# Nanobody design review: a PadR family regulator

The target is a PadR family transcriptional regulator from Bacillota.

Target sequence: MQLSQFPQFEIIILHLLKQQDFSGEHIYQILNKHFQIIEGDILISLFFLQDTHLISSYSLENIVFYHIEDPGLVRYTTLKREYQNIHQSMEALFQNEKTKIQ

Starting nanobody, numbered sequentially along the chain: QVQLVESGGGLVQAGGSLRLSCAASGRTSSIVILAWFRRAPGKEREFVAAILVSSGRTYYTDSVKGRFTISRDHAKNTVSLQMNSLRPEDTAVYYCAAIHFNFPSWDLRASWGQGTRVTVSA

All structures and effects on binding described here are computed predictions, not measurements.

## Round 1: D107W

The nanobody's D107, in CDR3, rests against target V64. The D107W mutation is predicted to compromise affinity. The variant cannot be placed reliably on the target, so no contacts explain the loss. The starting design remains the incumbent.

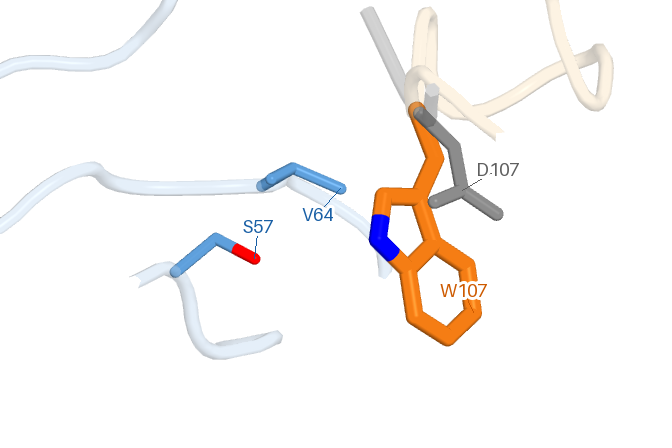
D107W beside target S57 and V64, with the old side chain gray, the new one orange and target residues blue. Here and below, any dashes link polar atoms that lie close in one sampled model; some don't hold up in repeat predictions, and the text doesn't count them.

## Round 2: F103R

F103, in CDR3, only grazes target E25. Predicted binding after F103R is better than the incumbent's, and the mutation is carried forward. The arginine forms a salt bridge with target E39, which probably outweighs the framework contacts lost with target F6 and F47.

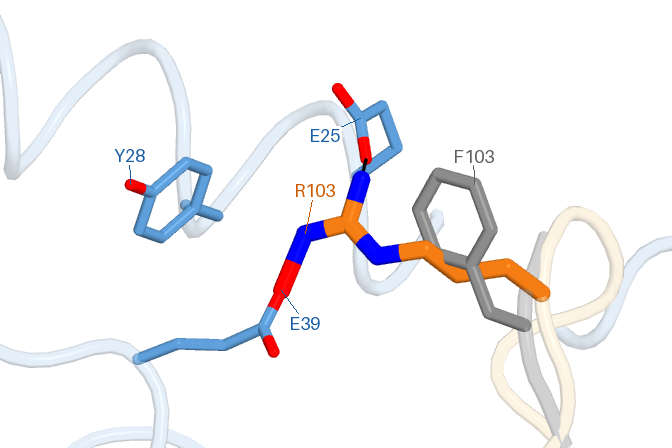
F103R with target E25, Y28 and E39.

## Round 3: L52H

L52, in CDR2, lies against G40 on a target helix. With L52H, the nanobody is expected to bind about as before, and the incumbent stays. Histidine keeps that contact and reaches target I38, while framework W112 regains target F47, but the extra contacts bring no evident benefit.

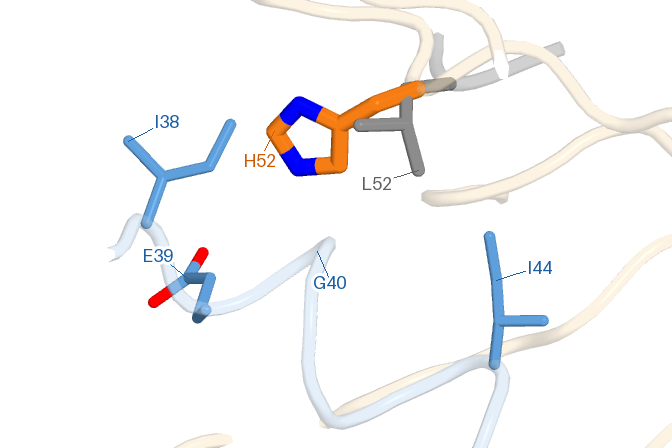
L52H with target I38, E39, G40 and I44.

## Round 4: W106R

W106, in CDR3, nestles among target G24, E25, Y28, E39, L43 and L46, with a hydrogen bond to E25 and a backbone hydrogen bond to Y66. In the model, W106R appears to compromise binding and is dropped. Arginine engages only target E25, and its salt bridge there seems a poor trade for the ring's broad packing.

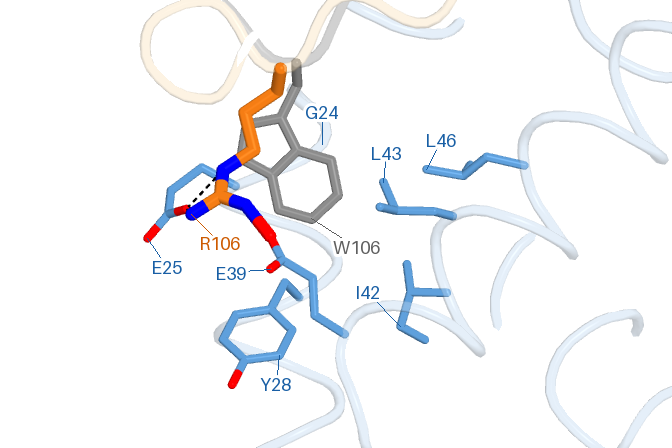
W106R amid target G24, E25, Y28, E39, I42, L43 and L46.

## Round 5: W106L

The same tryptophan, spanning the target helices that bear Y28 and L43, becomes leucine. The model estimates that W106L greatly diminishes binding, so W106 stays. No dependable bound arrangement emerges. Together with round 4, this suggests that the site needs a large, flat ring, which neither charge nor hydrophobicity alone replaces.

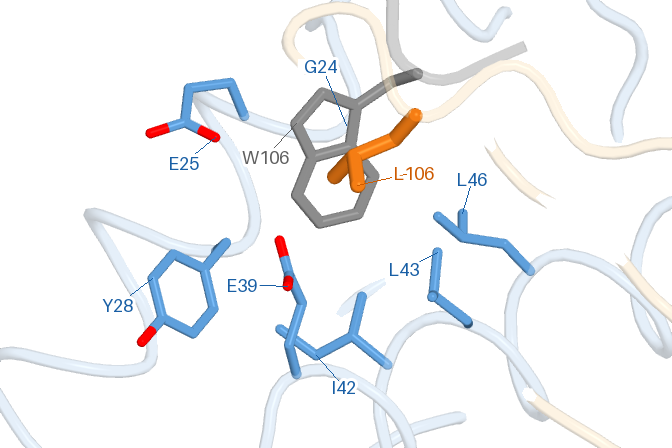
W106L amid target G24, E25, Y28, E39, I42, L43 and L46.

## Round 6: D107L

The nanobody's D107 still touches V64 on a target strand. The D107L mutation leaves predicted affinity about the same and is not kept. Leucine makes the same contact, so the charge looks dispensable, although round 1 suggests a limit on bulk.

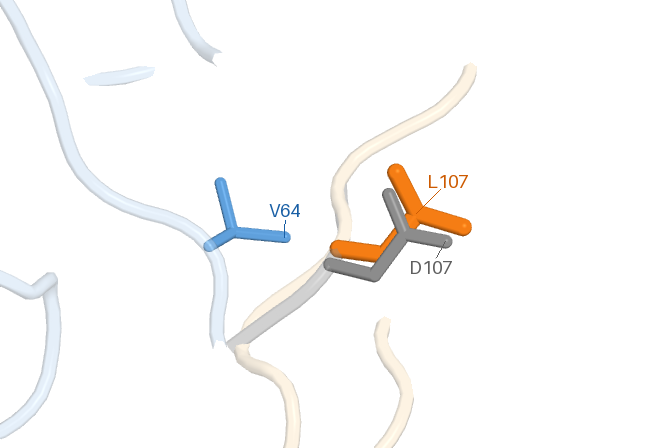
D107L beside target V64.

## Round 7: S105G

S105, in CDR3, shares a hydrogen bond with target V64, main chain to main chain. Modelled binding after S105G is on par with that of the incumbent, which stays. Glycine preserves the bond, which needs no side chain, though the nanobody's W106 loses touch with target L46.

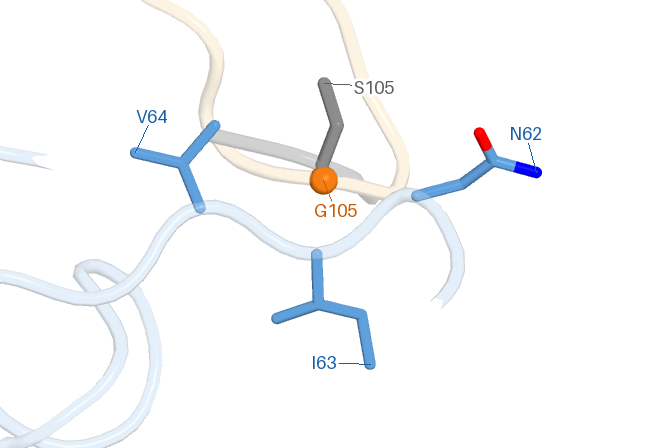
S105G with target N62, I63 and V64.

## Round 8: S105W

The same serine, bonded to the backbone of target V64, becomes tryptophan. The S105W variant is predicted to bind much as before, and serine is retained. The ring adds contacts with target N62 and I63, and the hydrogen bond persists. With glycine and tryptophan both tolerated, the backbone probably does the work here.

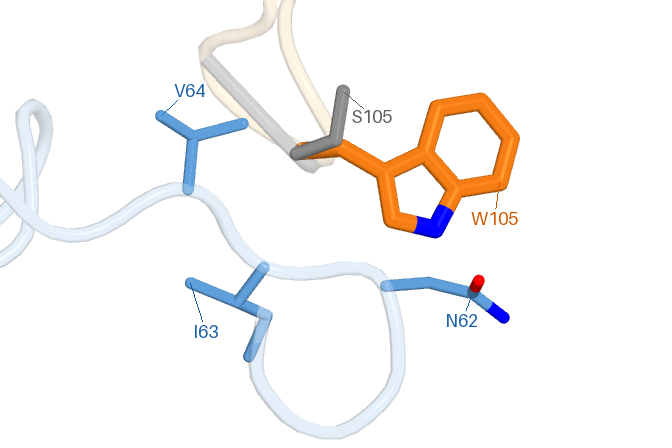
S105W with target N62, I63 and V64.

## Round 9: L52W

The nanobody's L52 covers target G40. Computationally, L52W appears to weaken binding and is set aside. Tryptophan meets the same glycine and gains no partner. Its bulk may fit poorly so close to the helix, but the contacts do not show a cause.

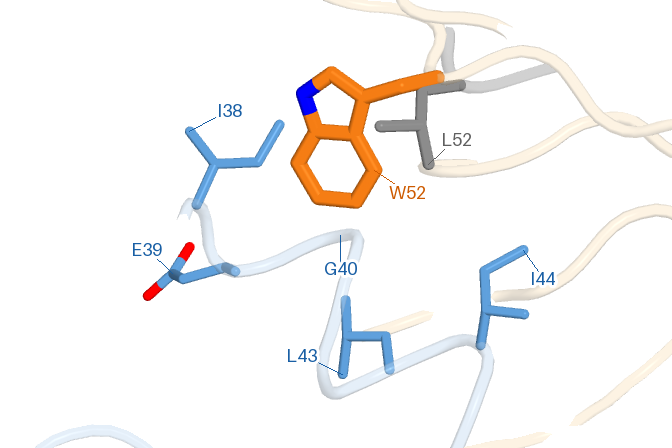
L52W with target I38, E39, G40, L43 and I44.

## Round 10: L108R

L108, in CDR3, sits against target L43 and L46. The model estimates that L108R diminishes binding, so leucine stays. Arginine keeps target L43 and hydrogen-bonds to Q50 but loses L46. A charge on this nonpolar patch probably costs more than the new bond and added contacts elsewhere in CDR3 return.

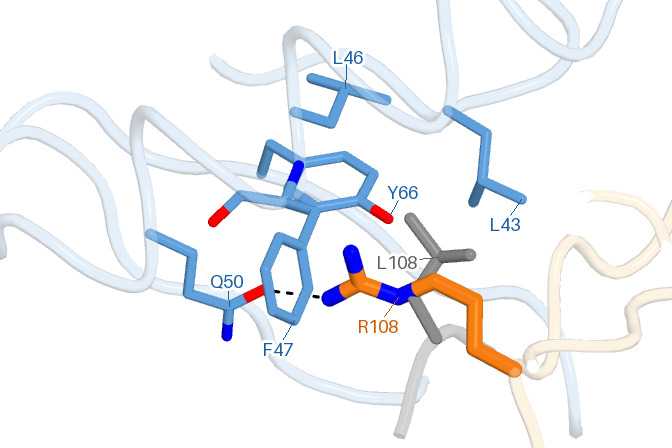
L108R with target L43, L46, F47, Q50 and Y66.

## Round 11: Y59Q and A110I

Y59, in CDR2, hydrogen-bonds to target D41 and leans on I44, while A110, in CDR3, touches target F47. Together, Y59Q and A110I lower predicted affinity, and neither is kept. Glutamine retains target I44 but loses the hydrogen bond, and isoleucine still meets target F47. The lost bond may matter, but this round cannot separate the mutations.

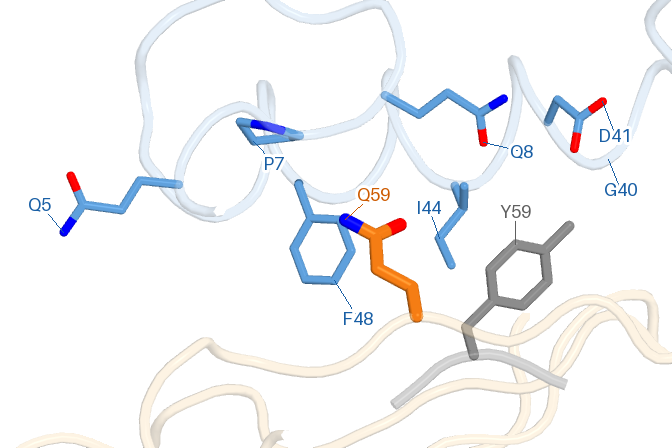
Y59Q with target Q5, P7, Q8, G40, D41, I44 and F48.

## Round 12: I33G

I33, in CDR1, contacts target L43 and I44. Predicted binding after I33G roughly matches that of the incumbent, which stands. Glycine has no stable contact with the target, and the nanobody's W106 loses its hydrogen bond to target E25. Both losses seem to matter little.

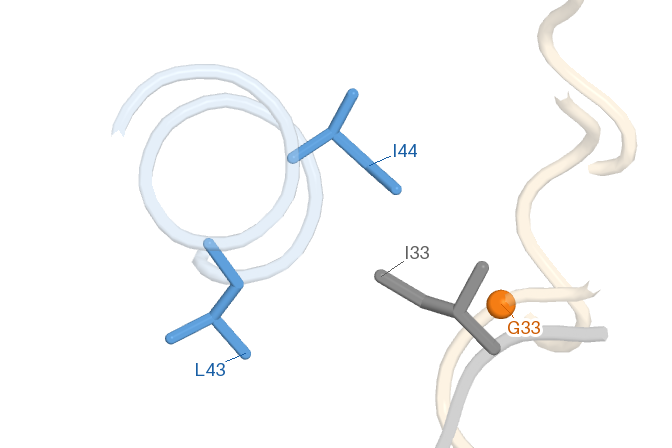
I33G beside target L43 and I44.

## Round 13: F101L

F101, in CDR3, lies against target E39 and L43. With F101L, the nanobody is predicted to bind more tightly, and this variant becomes the incumbent. Leucine touches only target L43, while the nanobody's W106 gives up its hydrogen bond to target E25 and its contact with L46. A smaller side chain may fit more easily, but the contacts do not explain the gain.

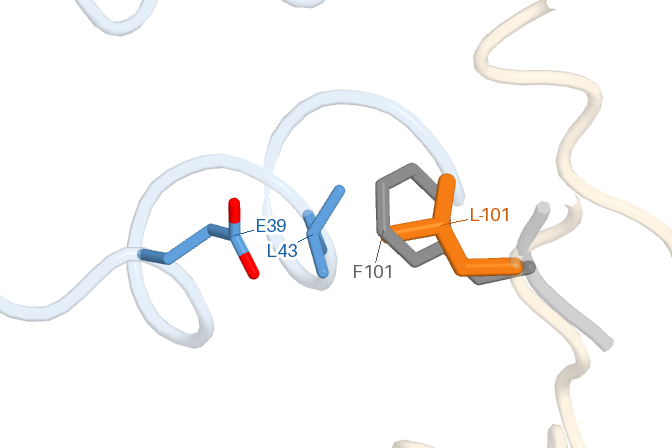
F101L beside target E39 and L43.

## Round 14: A110I

The nanobody's A110, facing target F47, now changes alone. In the model, A110I appears to compromise binding, so alanine stays. Isoleucine keeps the contact, while the nanobody's T61 gains a hydrogen bond to target Q5 and its Y59 parts from target F6. The branched side chain may nudge the nanobody out of position, and it could have contributed to the loss in round 11.

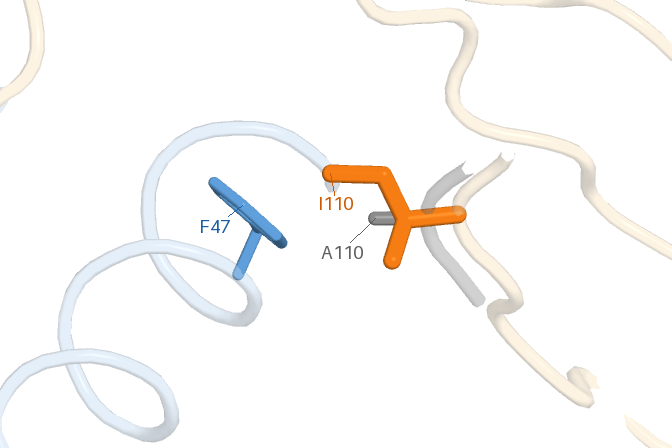
A110I beside target F47.

## Round 15: L101F and P104A

In CDR3, L101 touches target L43, and P104 only brushes target I63. The model estimates that L101F with P104A boosts binding, and both are adopted. The restored phenylalanine meets target L43, and alanine skims N62 and I63. The nanobody's R57 and S105 gain packing against target D41 and N62, respectively.

This variant differs from the round 2 design only by P104A and outranks that design's successor, which points to the alanine. Removing proline's constraint may let the loop settle better.

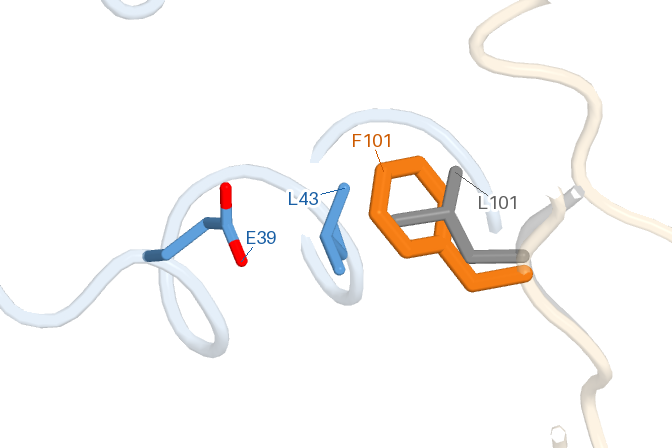
L101F beside target E39 and L43.

## Round 16: F101Y

The nanobody's F101, resting on target L43, gains a hydroxyl. The F101Y mutation sharply reduces predicted affinity and is rejected. Tyrosine contacts target L43 and E39 and hydrogen-bonds to the latter, but the packing gained by R57 and S105 in round 15 disappears, even as other contacts form. Accommodating the hydroxyl may displace the loops, though the contacts hardly account for so large a drop.

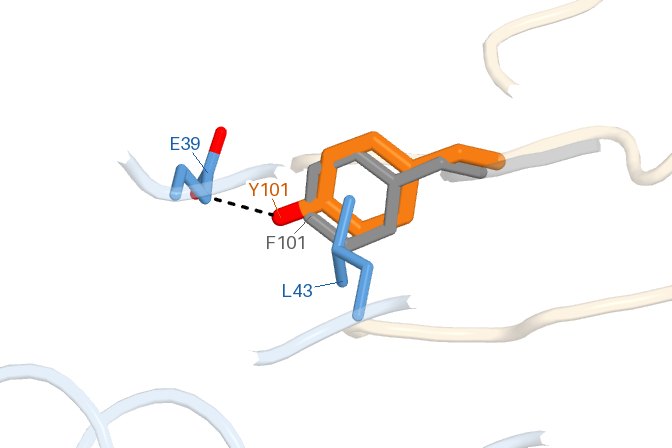
F101Y beside target E39 and L43.

## The design with F103R and P104A

The round 15 variant ranks highest, with far better predicted binding than the start and a confidently modelled interface. Its net mutations are F103R and P104A.

Final sequence: QVQLVESGGGLVQAGGSLRLSCAASGRTSSIVILAWFRRAPGKEREFVAAILVSSGRTYYTDSVKGRFTISRDHAKNTVSLQMNSLRPEDTAVYYCAAIHFNRASWDLRASWGQGTRVTVSA

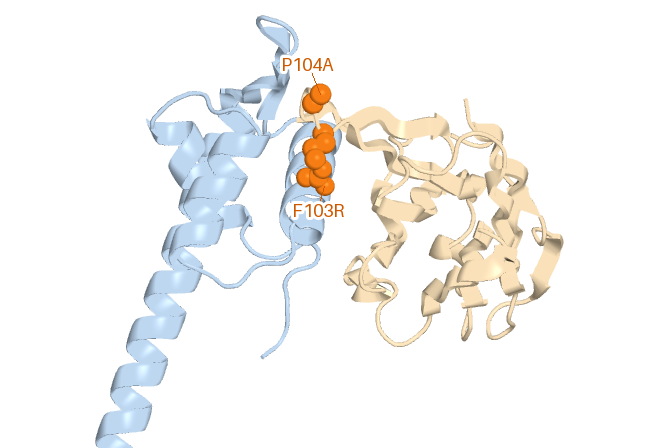
The final complex, with the target pale blue, the nanobody pale orange and the side chains of R103 and A104 as orange spheres.

## What this target wants

The predictions favor a largely nonpolar CDR3 surface over target L43 and F47, with tryptophan at nanobody position 106, leucine at 108 and a small alanine at 110. They also favor arginine at 103 to pair with target E39, alanine over proline at 104, and leucine or phenylalanine at 101. Leucine there is untested alongside A104.

Around this core, the nanobody's R57 and Y59 engage target D41, its R45 pairs with target D51, and its F37, F47 and I99 cover the target's F47 and F48. None of these is varied alone, so their individual importance is unknown. Nanobody position 33 tolerates glycine, 105 glycine or tryptophan, and 107 leucine.

The predictions argue against replacing W106, putting arginine at 108 or tyrosine at 101, and adding bulk with tryptophan at 52 or 107 or isoleucine at 110.